Side-chain substitutions in a minibinder against a Herbidospora SCP domain-containing protein

The target, an SCP domain-containing protein from Herbidospora: MIKHLVIATLAALAPALPASADPIPGHALSFHNEARAFHGTGPVEWDAALREDARWHARTCSFAPSDHDGRYGENLYVTTRQADDATVLRDAVVSWASEAAKFDVRNHRYAQDIGHYIQAIGAKTGRLGIAIADCPAGTIFGAPTKFVVARYQGAVNSAS

The starting 92-residue minibinder: MSKKVSAEEAIELFEKAIESKDFDKLEEASKIARESGYPVEVKADKDDSKLLDDPKFRKKLLKIIKKLIKKSADRSFAETMAAVRGNKIHIG

Backbone model:
């Protein structure tokens, strides 16, 4: 991997900076899969169709759950904090995953119930799509916000 | 503390916390709401939350919270757990 260089070198390789590369999928996967590894669940994979659905909802700048029939899991996060997208995304994933620590494990069938409740770390979750919208002042709040929509689905399996 | 509350009671807890700008009450309201099947959490950073001093911001925040809780209350607790999760508001 060419690191640190966006300038053509005398070597035969030119650095390829994808001018339109979207870093959000890589960050979304990394942050989710770090949390999932901590909780002992397998990694999720990116799903572009879930991302498109998430983008549509995020761009409404209406902080409300979607009316899907449970075929998708959904997490919402909105912040007035002035931070870049990667920071906001990390904060969102940490916030969603931290729900696991709020259950009293002595009195519940913890792993099964938690996994259904907390999509970010659930064992049945296999697909992820996420989008962030910059929502202007006067949309969600009187201040500008970043609005994160995550959509989750079970793993694509061969037996569907 | 393990007491479940109605949608109306959860809204009242948020309303009192927001009106008083009491961040500890806001955290408690969020916890009680989550435990009662209304998956909404509001976090405010005490050092950076000057927005909570603005009455217009507080009114809009409460309106959003009410909408989230009422939408969750239109479903059974089990359906809420399966269909709608994690609504996080970070004021900072």
């Amino acid at each position: 991997m060419i690191k640190h260089l966006v300038i053509a070198t005398l070597a035969a390789l030119a650095p390829a900076l994808p001018a339109s590369a979207d870093p959000i999928p890589g960050h979304a996967l990394s942050f989710h899969n770090e949390a999932r590894a901590f909780h002992g669940t397998g990694p999720v994979e990116w799903d572009a169709a879930l991302r498109e659905d998430a983008r549509w909802h995020a761009r409404t700048c209406s902080f409300a759950p979607s009316d899907h029939d449970g075929r998708y899991g959904e997490n919402l996060y909105v912040t007035t904090r002035q931070a870049d997208d990667a920071t906001v995304l990390r904060d969102a994933v940490v916030s969603w995953a931290s729900e696991a620590a709020k259950f009293d494990v002595r009195n519940h069938r913890y792993a099964q119930d938690i996994g259904h409740y907390i999509q970010a770390i659930g064992a049945k979750t296999g697909r992820l799509g996420i989008a962030i919208a910059d929502c202007p002042a006067g949309t969600i709040f009187g201040a500008p916000t970043k609005f994160v929509v995550a959509r989750y689905q079970g793993a694509v399996n061969s037996a569907s | 503390m393990s007491k479940k509350v109605s949608a109306e009671e959860a809204i009242e807890l948020f309303e009192k916390a927001i009106e008083s700008k009491d961040f500890d009450k806001l955290e408690e309201a969020s916890k009680i709401a989550r435990e009662s099947g209304y998956p909404v959490e509001v976090k405010a950073d005490k050092d950076d939350s000057k927005l909570l001093d603005d009455p217009k911001f507080r009114k809009k925040l409460l309106k959003i919270i009410k909408k989230l809780i009422k939408k969750s209350a239109d479903r059974s607790f089990a359906e809420t757990m399966a269909a709608v999760r994690g609504n996080k508001i970070h004021i900072g």

The site centres on a target strand whose L76 and V78 form backbone hydrogen bonds with the binder's second strand. Around it, the target presents nonpolar side chains, including F63, P65, W96, Y117 and F141, and the charged pair E99 and K102. All binding outcomes, like the structures behind them, come from prediction rather than measurement. Each variant is made from, and compared with, the best design so far, called the reference.

N87T, in the binder's second strand, is computed to be negative for binding. Both asparagine and threonine rest against target F63, while binder R34 loses its packing on target K102. The local contacts do not explain the decline.

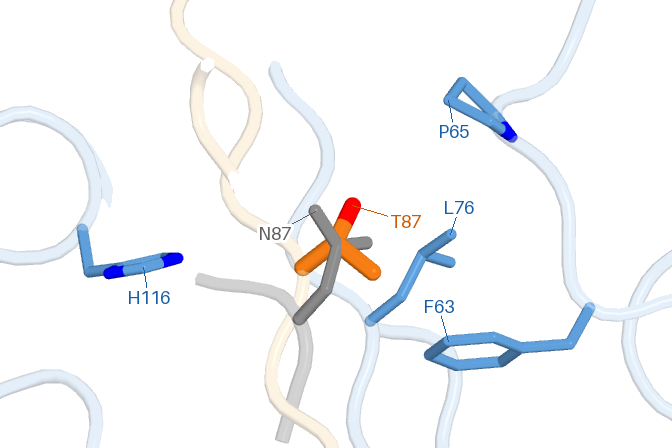
N87T is shown with the old side chain in gray, the new one in orange, and target F63, P65, L76 and H116 in blue. Throughout, dashed lines are the polar contacts of just the one model drawn; a bond that most other predictions lack is treated as absent in the text.

When R75L and V84G are introduced into binder loops, the predicted complex is tighter. Position 75 has no lasting target contact in either form, and G84 only grazes target E74 and Y117, where valine had no consistent contact. Neither substitution can be credited alone, and both enter the reference.

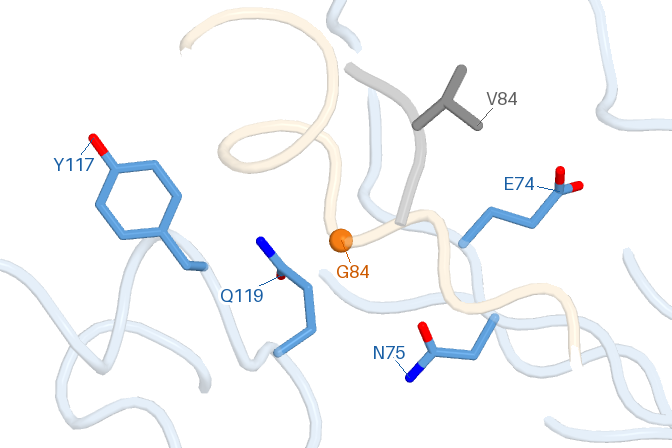
V84G is shown near target E74, N75, Y117 and Q119, with the old binder overlaid on the new pose.

With K60F and N87L installed, the binder is expected to prove far inferior. In the reference, K60 in the fourth helix lies against target F141, and N87 against target F63. The variant cannot be placed reliably on the target, so its contacts are unknown.

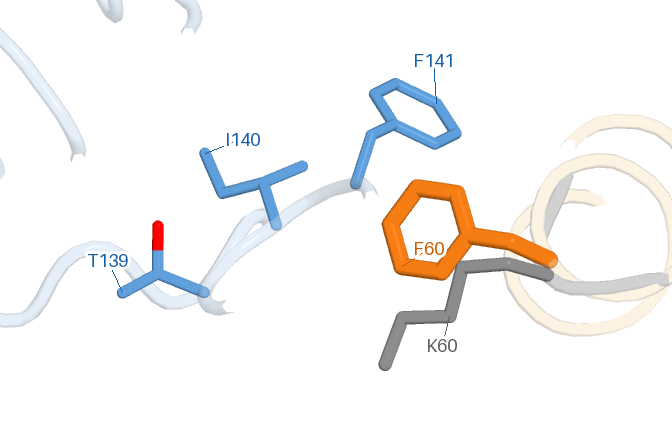
K60F is overlaid on the earlier pose beside target T139, I140 and F141.

The K88M form is predicted to grip the target about as tightly as the reference, which is retained. Methionine keeps the strand pairing and the packing on target Y77 and S95, but gives up target W96 and the salt bridge to E99. Binder E41 also loses its salt bridge to target K102. Removing a positive charge near K102 may offset these losses.

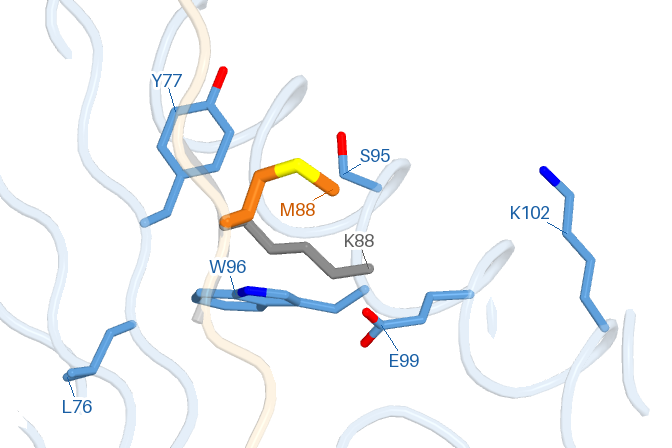
K88M is shown among target L76, Y77, S95, W96, E99 and K102.

Under I91L, in the second strand, predicted affinity goes down. Either side chain only brushes target T80, but binder L51 loses contact with target A143, and binder F57 with T80. The altered branching may disturb the seating of these helical residues.

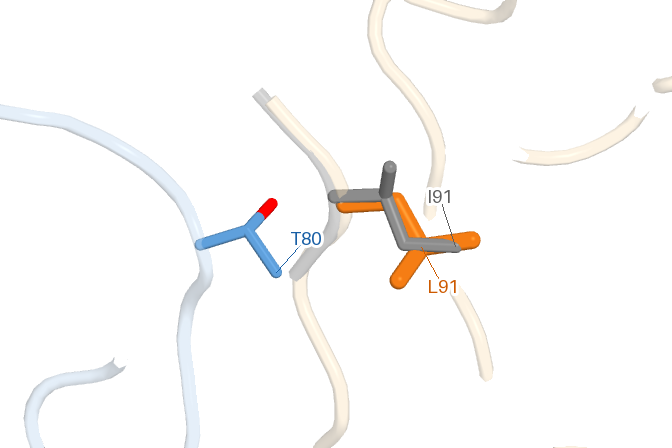
I91L is shown beside target T80.

Judged against the reference, the variant with A82L and I89Y has a far looser modelled hold. Beforehand, A82 in the fifth helix skims target Y117 and Q119, while I89 in the second strand nestles against target F63, V78 and F141. No dependable pose emerges afterwards. Tyrosine may fit that nonpolar patch poorly, although its effect is not isolated.

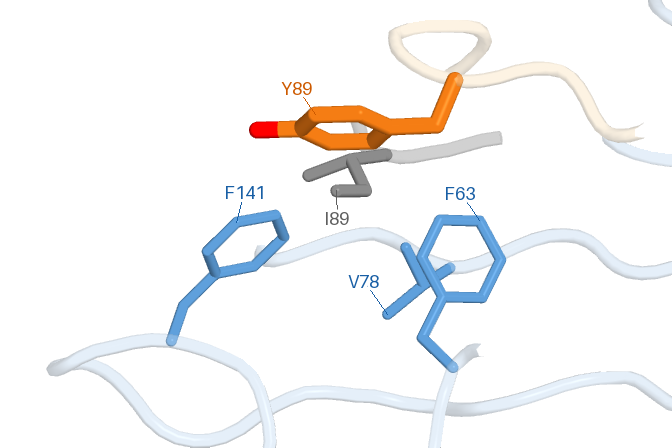
I89Y is shown with target F63, V78 and F141.

Together, H90E and G92L at the binder's C-terminal end are computed to be strongly negative for binding. E90 preserves the strand pairing and the hydrogen bond to target Y77, but loses a backbone hydrogen bond to target T79 and sits near target D91. L92 adds packing on target R81. Repulsion between the two acidic side chains is one plausible cause.

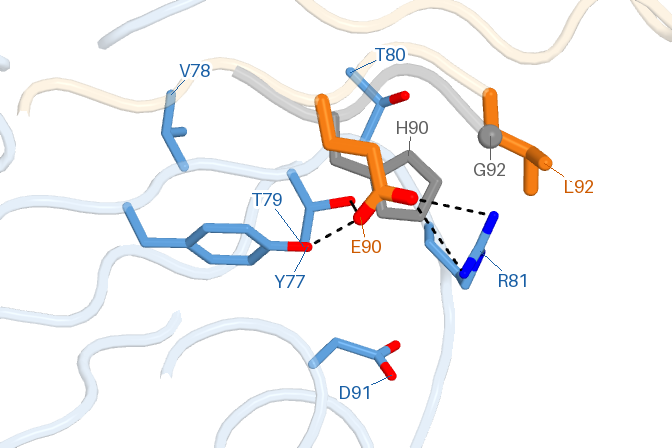
H90E and G92L are shown with target Y77, V78, T79, T80, R81 and D91.

When A78Y and I89R are introduced, the predicted complex is much weaker. Binder A78, in the fifth helix, scarcely reaches target Y117 in the reference, and the variant's placement is uncertain. Arginine would bring a charge to the nonpolar patch that binder I89 occupies, which is probably costly, though the tyrosine may contribute.

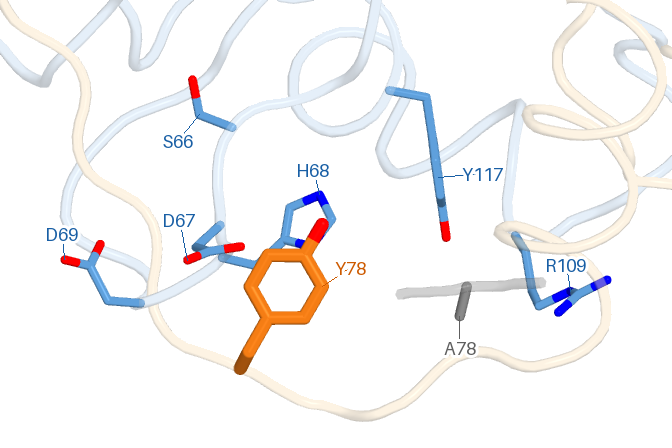
A78Y is overlaid on the earlier pose with target S66, D67, H68, D69, R109 and Y117.

With I89F alone installed, the binder is expected to be far inferior. No reliable arrangement replaces the isoleucine's packing on target F63, V78 and F141. Since phenylalanine is also nonpolar, this position appears to depend on size and shape, consistent with the tyrosine and arginine variants.

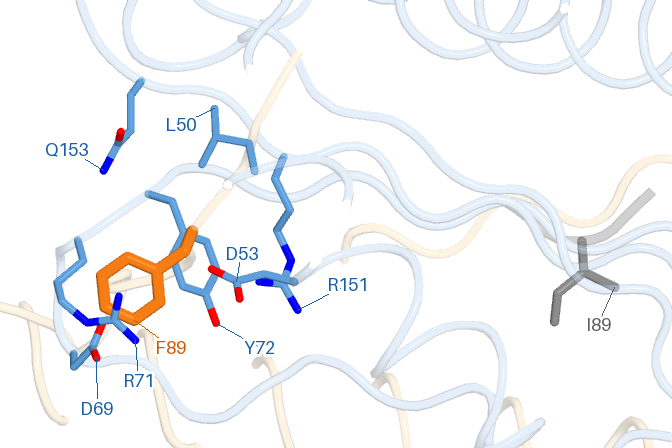
I89F is overlaid on the earlier pose, with target L50, D53, D69, R71, Y72, R151 and Q153 drawn.

The A83N form is predicted to grip about as tightly as the reference and is not carried forward. In the fifth helix, alanine's marginal contact with target E74 disappears, while binder K88 gains packing on target E99. Position 83 seems to contribute little.

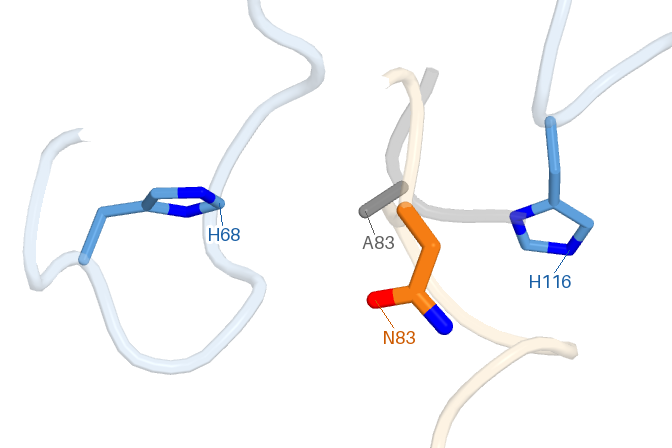
A83N is shown with target H68 and H116.

Under L68I and A82S, computed affinity falls sharply. In the fourth helix, L68 touches both target F63 and P65, whereas I68 reaches only F63. Binder position 82 trades faint contacts with target Y117 and Q119 for equally faint ones with G70 and Y72, and binder F57 leaves target T80. Poorer helix packing may be responsible, but the two substitutions cannot be separated.

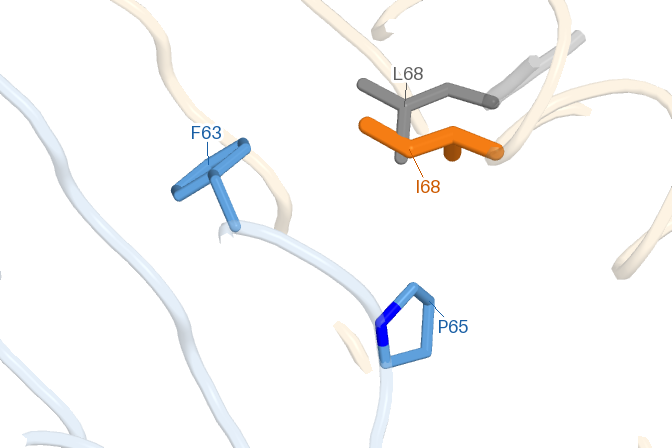
L68I is shown beside target F63 and P65.

Compared with the reference, the G86I variant's predicted hold is far firmer. Glycine at this second-strand position offers only backbone pairing with target L76. Isoleucine keeps that pairing, adds a backbone hydrogen bond to target N75, and packs against target W96, E99, Y117 and I118. Binder R34, P39 and M81 also gain contacts with target F103, Y117 and D113, respectively. The branched side chain, well suited to a strand, probably fills a largely nonpolar space that glycine leaves empty. G86I joins the reference.

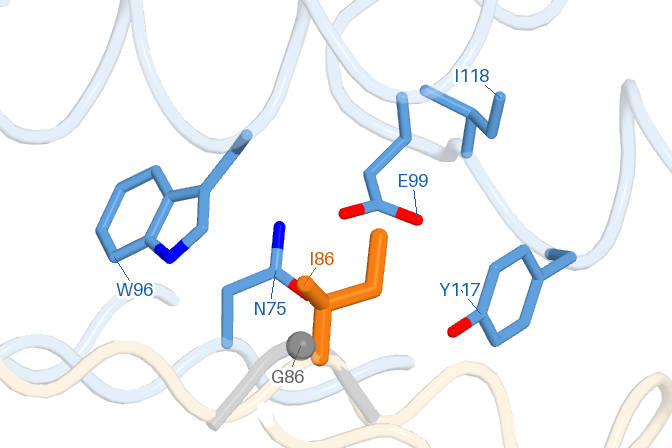
G86I is shown among target N75, W96, E99, Y117 and I118.

N87T, now made in the I86 background, is computed to be strongly negative for binding. Threonine keeps target F63 and adds target L76, yet binder R34 loses its packing on target K102 and F103, and binder P39 leaves target Y117. A small change in the strand may shift the binder enough to weaken contacts elsewhere.

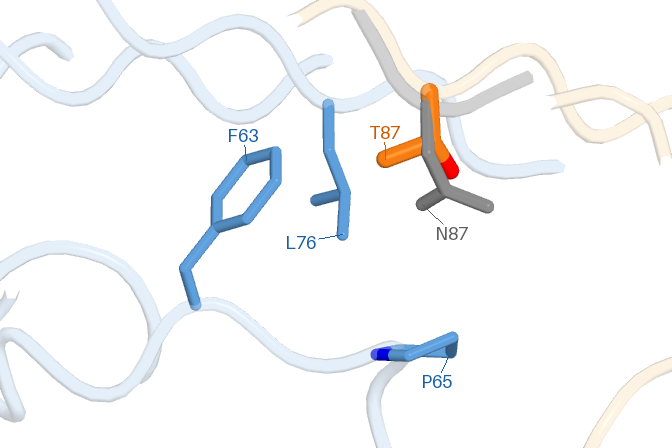
N87T is shown with target F63, P65 and L76.

When F77V and N87L are introduced, the modelled complex is much weaker. In the fifth helix, the smaller valine loses the contact that F77 makes with target Y110. L87 adds target P65 and L76 to the existing F63 contact, but binder R34 and P39 lose target F103 and Y117, respectively. Either substitution could be responsible, and the added nonpolar contact does not compensate.

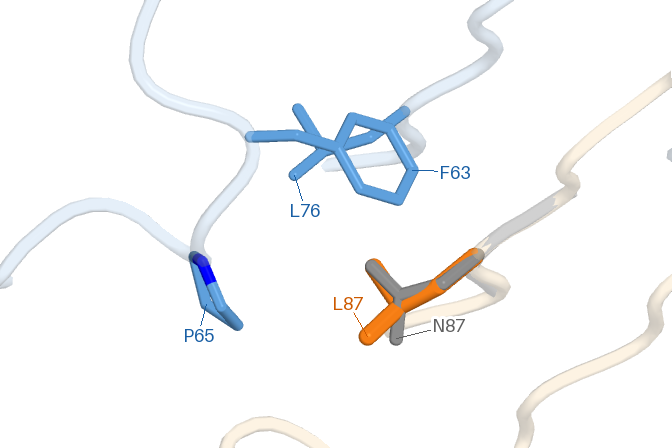
N87L is shown with target F63, P65 and L76.

With K43Y and D53K installed, the binder is expected to prove inferior. In the first strand, Y43 packs against and hydrogen bonds to target Y77, where lysine has no lasting contact. Position 53, in the third helix, stays free of the target. Binder H90 rearranges its hydrogen bonding to target T79 and gains target R81, while binder L51 loses target A143. These mixed changes offer no clear explanation.

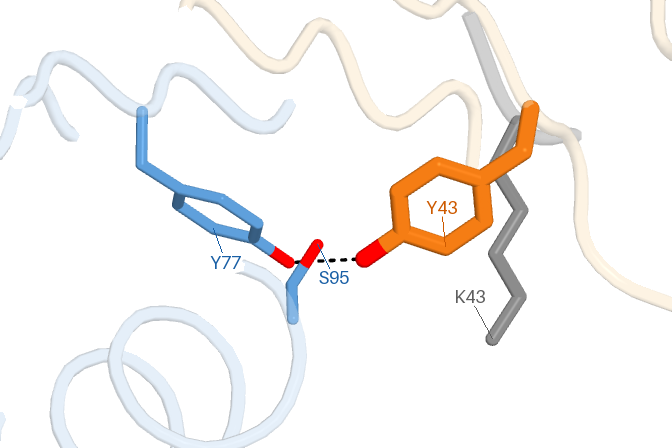
K43Y is shown beside target Y77 and S95.

The form carrying N87T and G92A is predicted to grip far less tightly. T87 still meets target F63, and A92 keeps the backbone hydrogen bond to target T80 while adding packing on R81. Binder K88 and H90 gain hydrogen bonds to target S95 and T79, but binder R34 and P39 lose the same contacts as with N87T alone in this background. That substitution may therefore be enough to explain the decline.

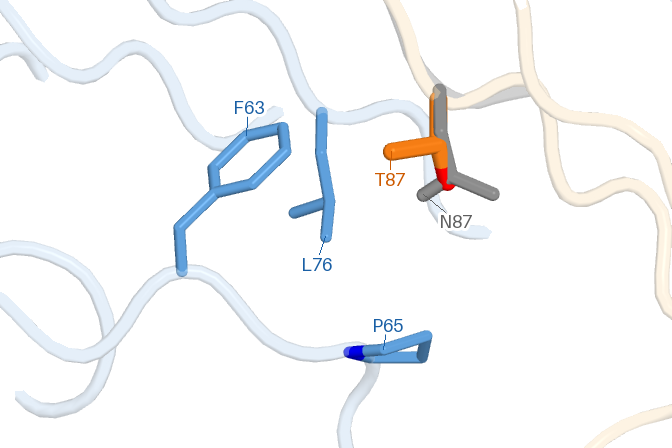
N87T is shown near target F63, P65 and L76.

The best design carries R75L, V84G and G86I and is predicted to bind far better than the start, with a confidently modelled interface: MSKKVSAEEAIELFEKAIESKDFDKLEEASKIARESGYPVEVKADKDDSKLLDDPKFRKKLLKIIKKLIKKSADLSFAETMAAGRINKIHIG

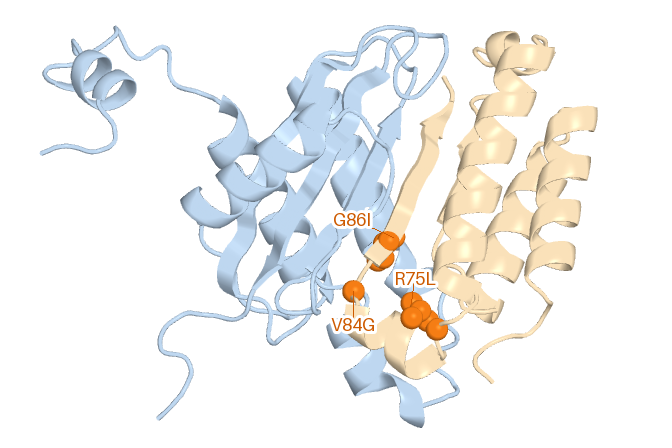
The whole final complex is shown with the target in pale blue, the binder in pale orange, and side chains that differ from the start as orange spheres.

The predictions favor a binder strand that pairs with target L76 and V78 and carries closely fitting side chains. Isoleucine at binder position 86, against target W96, Y117 and I118, gives the clearest gain. Isoleucine is also preferred at 89, against target F63, V78 and F141, and over leucine at 91. Asparagine is preferred at 87, while 88 accepts lysine or methionine. On evidence from paired substitutions only, the predictions also favor binder L75 with G84, and retaining binder L68, F77 and H90 against target P65, Y110 and Y77, respectively.

They disfavor threonine at binder position 87 and phenylalanine at 89. Less certainly, they disfavor leucine at 87, tyrosine or arginine at 89, and an acidic residue at 90 near target D91. An added local contact is often not enough when packing elsewhere is lost.